# Antibody Fv design against an OmpR family regulator

The target was a DNA-binding response regulator of the OmpR family from Brevundimonas, possibly a single domain of it: MENYLAAILTPAGKRRLDLTLTEFRILAHMVRTPLRVFSRSEIMQACFPNQSVLERTIDSHVSHLRRKLDAADAAGLLTNVRGVGYRLEAEV

The starting Fv, with its heavy chain (HC) and light chain (LC) each numbered sequentially: VH: EVQLAESGGGLVQPGGSLRLSCAASGFTFSKHIMHWVRQVTGNGLEWVSTIFAGGKAYYSDSVKGRFTVSRENAKNALFLQINGLRAGDTAVYYCARTKSVIFPSFDLWGRGTLVTVSS VL: DIQMTQSPSSLSASLGDRVTITCRASQTIDFDLNWYQQKPGKAPKLLIYGASNLRIGVPSRFSGSGSGTDFTLTISSLQPEDFATYYCQQSFDGLPYTFGQGTRLEIK

In silico complex, binder last:
Amino acid sequence: MENYLAAILTPAGKRRLDLTLTEFRILAHMVRTPLRVFSRSEIMQACFPNQSVLERTIDSHVSHLRRKLDAADAAGLLTNVRGVGYRLEAEV
Amino acid sequence: EVQLAESGGGLVQPGGSLRLSCAASGFTFSKHIMHWVRQVTGNGLEWVSTIFAGGKAYYSDSVKGRFTVSRENAKNALFLQINGLRAGDTAVYYCARTKSVIFPSFDLWGRGTLVTVSS
Amino acid sequence: DIQMTQSPSSLSASLGDRVTITCRASQTIDFDLNWYQQKPGKAPKLLIYGASNLRIGVPSRFSGSGSGTDFTLTISSLQPEDFATYYCQQSFDGLPYTFGQGTRLEIK
Repeated sequence: MENYLAAILTPAGKRRLDLTLTEFRILAHMVRTPLRVFSRSEIMQACFPNQSVLERTIDSHVSHLRRKLDAADAAGLLTNVRGVGYRLEAEV
Repeated sequence: EVQLAESGGGLVQPGGSLRLSCAASGFTFSKHIMHWVRQVTGNGLEWVSTIFAGGKAYYSDSVKGRFTVSRENAKNALFLQINGLRAGDTAVYYCARTKSVIFPSFDLWGRGTLVTVSS
Repeated sequence: DIQMTQSPSSLSASLGDRVTITCRASQTIDFDLNWYQQKPGKAPKLLIYGASNLRIGVPSRFSGSGSGTDFTLTISSLQPEDFATYYCQQSFDGLPYTFGQGTRLEIK
């Protein structure tokens, strides 16, 4: 079990995250194009190519990632766009 | 197209002042952290200042108290007021953007504006 | 402040060569290292962020590696447009950011 480190720049300072591989892959993919809304299908194809992964599994990983962001004073960085998917904001 | 354009540089006497401007286009300026970075001949690149979308600002120790960064989000504009200029402030001044607060970097730069402080 | 030291300061190479540039931090910076390319008269251009992540649109001959204090930028097969100055830059503590002194890559 390897922990994947990420850091968030906030107006109050830098915050550290310890992510699972899956959480890191989702975040790393979305960070390439901030403010873009990624559908669950897009996240599945980008982060789990050639794998049979249910959409509810994506929601579970995103929910855990959002909780870690909230705990790191980065609430609102990863938003749900109702009926469309998920978006990474440019800052907190 | 996504771009930044600096202006306001020039020749100034020691102790003088200039106001640098940076015009942004092609992206949602109001949502991004913006920076000033300068390139001093012989010393390479030096971070100068950062301003968050909400207006909170930070400065390198070398410019604190002399430089003031500001932004007008409605006009897609970033500014740097540079006062009390010294020979060591002679540099090309770039404005820069951070695309994401995760693995932050300077992902977009303007072409720079030259500030020369004569002796 | 975290000091960034690049090696070498300058390098001469031929087209097709494999080129390696190193960057050392004065303390651990985990993976919080960026690489920039700058051509004469132009602004720096981001190549790699977070030590090893290639920016969209940067050719795959560029790669980054390392963590902690020692980092490497590699160009696998040098092209004419790769002759430039390369800078590393740390973002570990948020602010202040610091840059390496640069590595000038020239035609041999």

All structures and binding outcomes here were computed rather than measured.

1. The first replacement was HC A53I, in CDR-H2, where the alanine's backbone hydrogen-bonded to target E91. With isoleucine swapped in, the Fv was predicted to be a far weaker binder than the starting design, which remained the current lead. The variant could not be placed reliably on the target. A β-branched side chain may have strained this loop, though there was no dependable structure to confirm it.

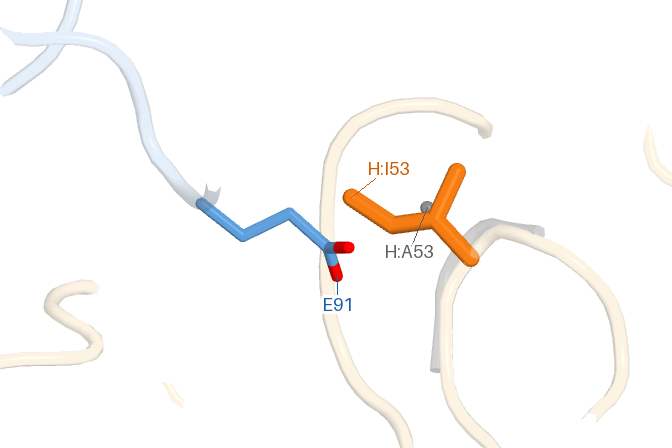
HC A53I laid onto the earlier design's pose near target E91, with the old side chain gray, the new one orange and target residues blue. Throughout, dashed lines are the polar contacts of just the one model drawn; the description keeps to bonds found in a majority of the models.

2. LC F92Y changed a CDR-L3 residue that lay against target R16 and made backbone hydrogen bonds to K14 and R16. On introducing it, we saw steady predicted binding, and the lead stood. Tyrosine reproduced those contacts, and its hydroxyl apparently added nothing.

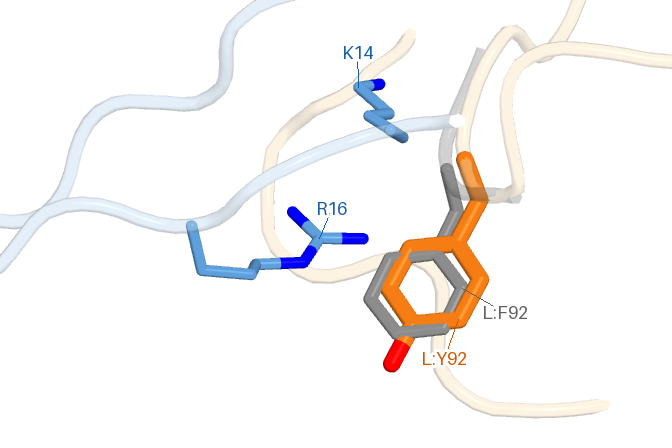
LC F92Y with target K14 and R16.

3. HC V101A shortened a CDR-H3 side chain that contacted target I8, L9, L77 and E91, while its main chain paired with those of L9 and A90. There was reason to expect stronger binding, and this became the current lead. Alanine kept the pairing and the E91 contact. Nearby, HC F103 gained packing on target A6 and a main-chain hydrogen bond to A7, so the smaller residue probably let the loop settle along the target's strand.

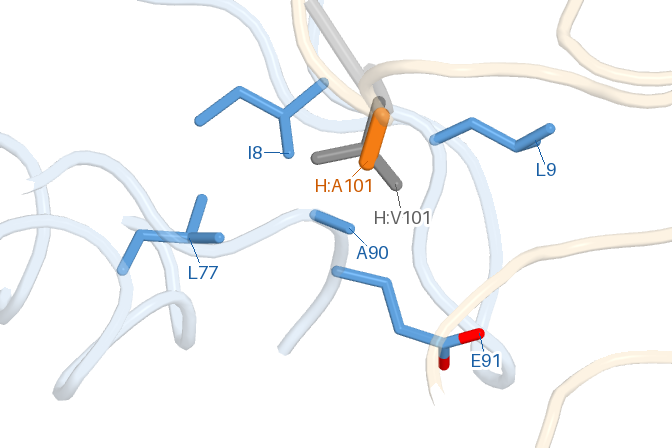
HC V101A with target I8, L9, L77, A90 and E91.

4. Next door, HC I102L altered a residue nestled among target L27, V31, L77 and L88. Predicted affinity showed no real departure from the current lead, which was retained. Leucine missed L77 but reached the others, suggesting that this hydrophobic patch accepted either isomer.

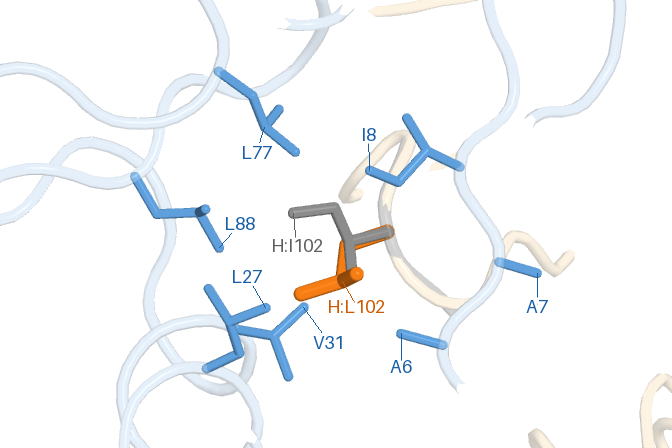
HC I102L with target A6, A7, I8, L27, V31, L77 and L88.

5. This step combined HC F52L + HC S100R + LC L54S. HC F52 covered target L9, T10 and P11, HC S100 grazed V31, P34, L88 and A90, and LC L54 had no consistent contact. The swaps gave a far weaker predicted binder with no dependable pose, and were dropped. Losing the aromatic ring or crowding an arginine into a largely nonpolar spot could each have hurt, but the effects could not be separated.

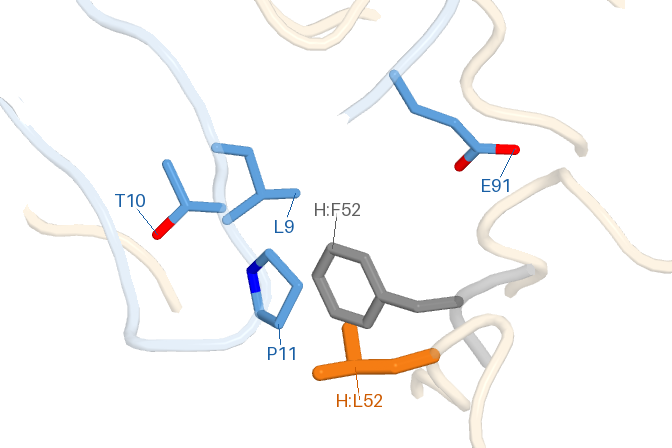
HC F52L with target L9, T10, P11 and E91.

6. In HC A53F + HC Y58D + LC Y49L, the old residues respectively bonded to target E91, bonded to the backbone of P11 and leaned on V31. The model showed looser binding, so the lead was unchanged. HC F53 kept the backbone bond, which argued against bulk alone explaining step 1, and LC L49 still touched V31. HC D58 lost contact, although HC K56 took up a bond to P11, and HC K99 lost its bond to the target R32 backbone. No single cause stood out.

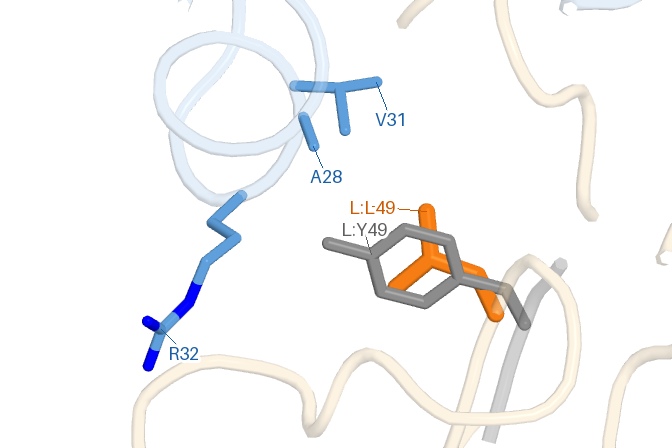
LC Y49L with target A28, V31 and R32.

7. LC R55Q + LC Y97F involved a CDR-L2 arginine with no regular target contact and a CDR-L3 tyrosine that only brushed target L9. The pair was expected to make binding far stronger and became the current lead. Neither new residue gained a contact, but CDR-H3 adjusted: HC K99 moved its hydrogen bond from the target R32 backbone to that of V31, and both it and HC S100 packed against V31. An indirect effect on the loops was plausible, but the contacts did not explain so large a gain.

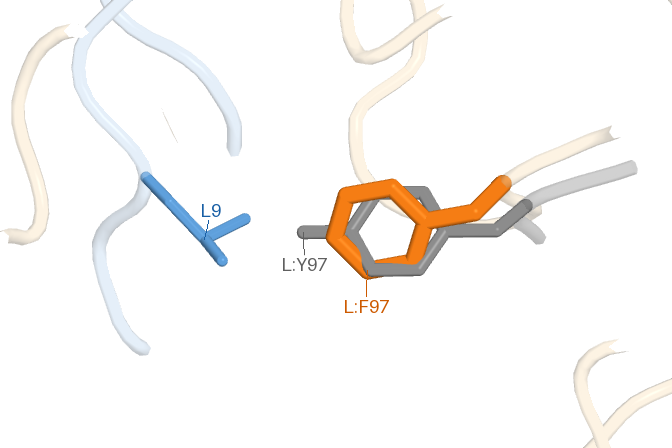
LC Y97F with target L9.

8. Next came HC K56M + LC N53M + LC I56Q. HC K56 rested on target P11, while LC N53 skimmed A28 and LC I56 skimmed R32 and T33. Computed affinity was about level with the current lead, which stayed. The methionines packed on P11 and A28, and the glutamine remained peripheral. CDR-H3 gave up some packing on target V31 and A28, perhaps offsetting the new contact.

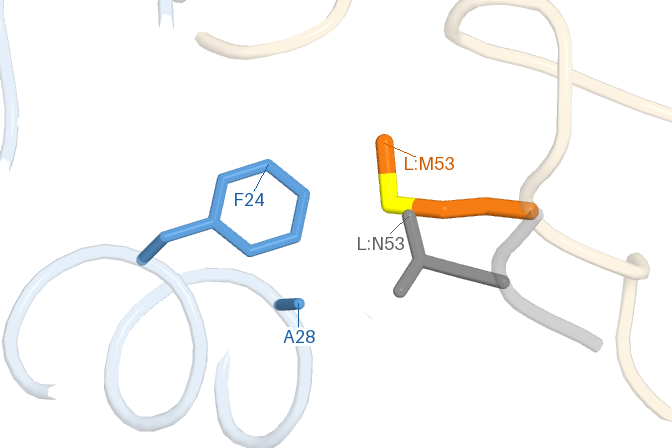
LC N53M with target F24 and A28.

9. HC K99N replaced the lysine that bonded to the target V31 backbone and lay against V31 and P34. This swap left the Fv predicted to bind much like the current lead, and it was not adopted at this step. Asparagine made only glancing contacts, and LC Y49 lost a bond to the target R32 backbone. HC S100, however, gained one to the E89 backbone, which may have compensated.

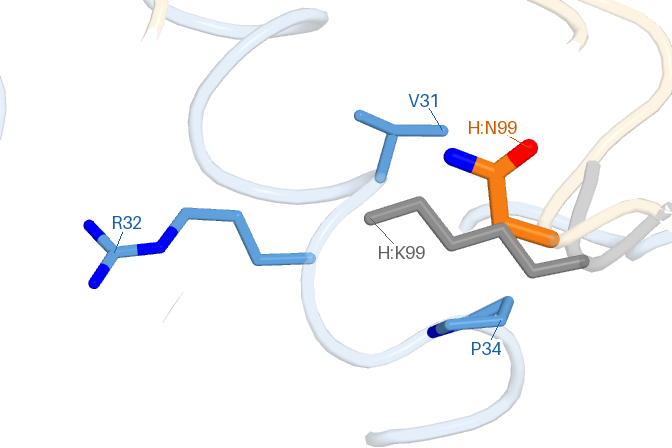
HC K99N with target V31, R32 and P34.

10. The same replacement returned in HC K99N + LC D32L + LC Y49F. LC D32 hydrogen-bonded to the target A7 backbone, and framework residue LC Y49 lay across A28, V31 and R32, bonding to the backbones of A28 and R32. With these introduced, we saw tighter predicted binding, and all were carried into the current lead. LC L32 packed on target L5 and A7, LC F49 kept the ring's contacts, and HC N99 touched V31. New hydrogen bonds joined LC L54 to R32 and HC S100 to E89. Since HC K99N alone had been neutral, the gain probably required one or both LC replacements, which put nonpolar groups against largely nonpolar surfaces.

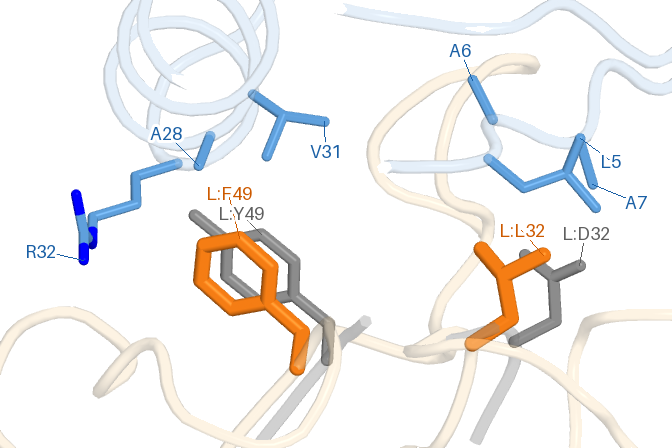
LC Y49F + LC D32L with target L5, A6, A7, A28, V31 and R32.

11. HC N99W + HC A101N + LC N53Q enlarged the residues that respectively touched target V31, paired with L9 and A90, and skirted F24, A28 and R32. There was reason to expect far weaker binding, and the lead was kept. Each new residue nevertheless added contacts: HC W99 with target P34, HC N101 with L9 and E91, and LC Q53 with F24, A28 and R32. Meanwhile HC S100 lost E89, HC I102 lost A6 and HC F103 lost L19. The added bulk may have unseated CDR-H3, consistent with step 3.

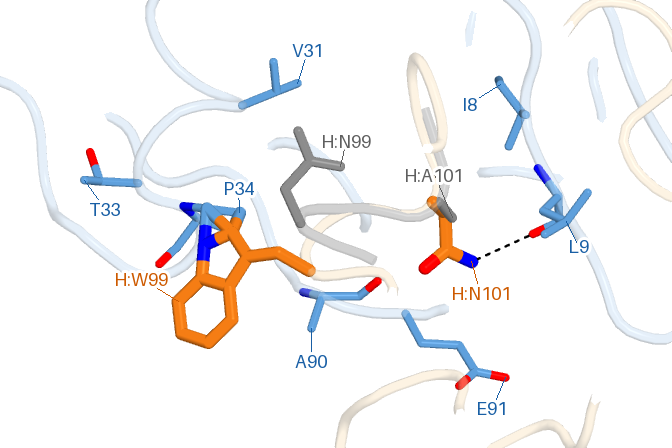
HC A101N + HC N99W with target I8, L9, V31, T33, P34, A90 and E91.

12. HC K56R + HC Y58F + LC F92L changed the HC residues that packed on and bonded to target P11, along with the LC ring against L5 and R16. Predicted affinity stayed close to the current lead, and none was kept. HC R56 bonded to the P11 backbone, possibly standing in for the lost tyrosine hydroxyl. LC L92 retained only the packing on R16.

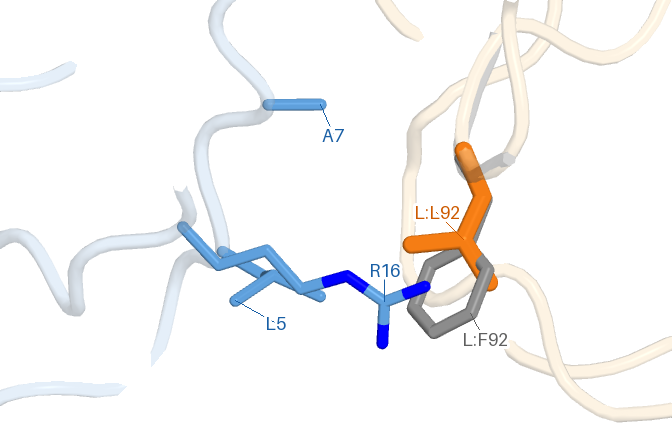
LC F92L with target L5, A7 and R16.

13. In LC D30N + LC F92M, the aspartate had packed on target L5 and bonded to its backbone, and the phenylalanine had contacted L5 and R16. Swapping both gave a modelled binder on a par with the current lead, which again stood. Both residues' contacts were preserved, so neither the charge nor the ring seemed essential.

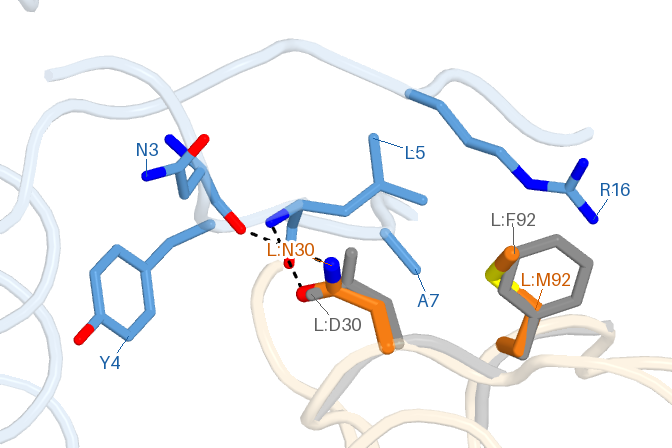
LC F92M + LC D30N with target N3, Y4, L5, A7 and R16.

14. HC K31L + LC L32K + LC D93V replaced residues that respectively touched target L35, packed on L5 and A7, and formed salt bridges with K14 and R16. The calculation showed much looser binding, and the set was discarded. HC L31 made only marginal contact, LC V93 could not form the salt bridges, and LC K32 shifted to target A6 and the L5 backbone. HC F103 also lost its main-chain bond to A7. Removing an acid and adding a base near the target's basic residues was a plausible, though unisolated, cause.

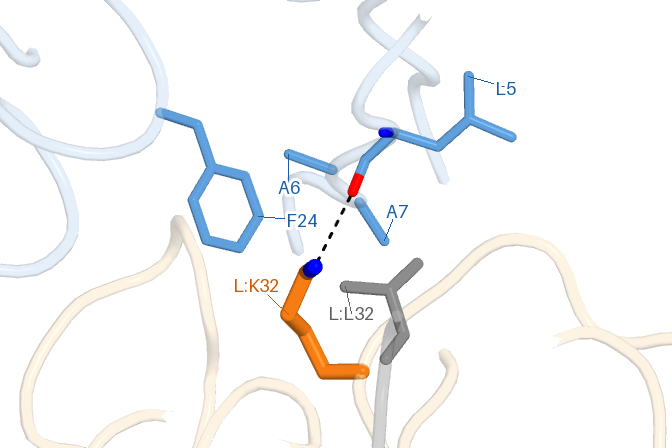
LC L32K with target L5, A6, A7 and F24.

15. HC F52V + HC N99V + LC S91I altered the ring covering target L9, T10, P11 and E91, the asparagine on V31 and a serine just within reach of A7. These were expected to make binding far weaker, so the lead remained. HC V52 scarcely reached E91, and HC K56 and Y58 both lost P11, suggesting that the ring had held CDR-H2 in place. HC V99 moved to P34, HC S100 lost E89, and LC I91 stayed marginal.

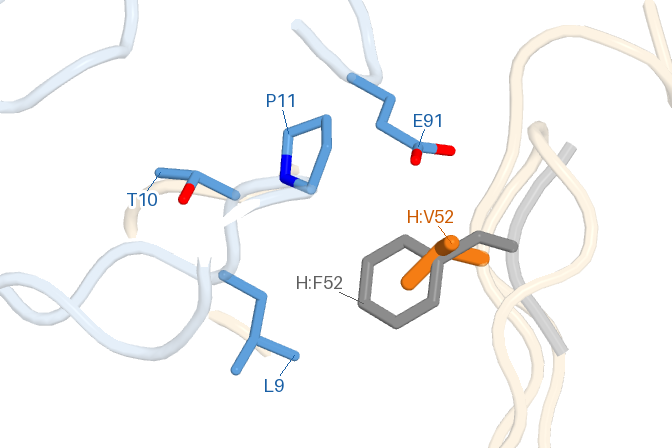
HC F52V with target L9, T10, P11 and E91.

The best design came from step 10 and was predicted to bind far better than the start, with a confidently modelled interface. It carried HC K99N + HC V101A + LC D32L + LC Y49F + LC R55Q + LC Y97F: VH: EVQLAESGGGLVQPGGSLRLSCAASGFTFSKHIMHWVRQVTGNGLEWVSTIFAGGKAYYSDSVKGRFTVSRENAKNALFLQINGLRAGDTAVYYCARTNSAIFPSFDLWGRGTLVTVSS VL: DIQMTQSPSSLSASLGDRVTITCRASQTIDFLLNWYQQKPGKAPKLLIFGASNLQIGVPSRFSGSGSGTDFTLTISSLQPEDFATYYCQQSFDGLPFTFGQGTRLEIK

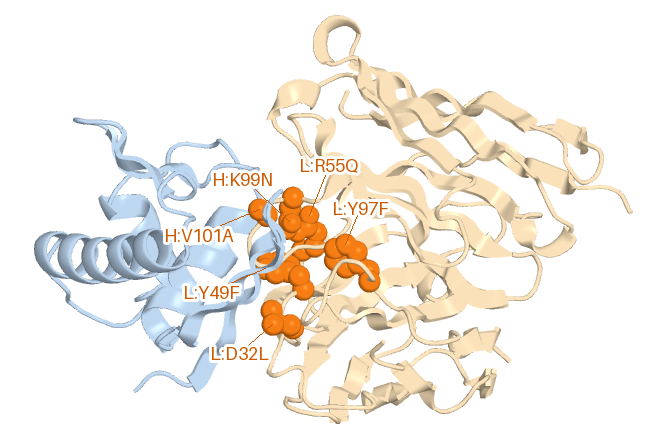
The final complex, with the target pale blue, the binder pale orange and side chains differing from the start as orange spheres.

The predictions favored a CDR-H3 laid closely along the target's backbone. That meant a small residue at HC 101, pairing with target L9 and A90, an aliphatic one at HC 102 against I8, L77 and L88, and the unvaried HC F103 against A6, L19, F24 and L27. Lysine or asparagine suited HC 99. Around this core they favored an aromatic HC 52 over target L9 to P11, a hydrogen-bond donor to P11 from HC 56 or 58, and an acidic LC 93 facing K14 and R16. The LC also did well with L32 on target L5 and A7 together with F49 on A28, V31 and R32, and with the Q55 and F97 pair. LC 30 and 92 tolerated the replacements tried.

The clearest thing to avoid was isoleucine at HC 53. Shrinking HC 52, adding bulk at HC 99 to 101, placing lysine at LC 32 and removing the LC 93 acid also accompanied large predicted losses, though only in combination with other replacements.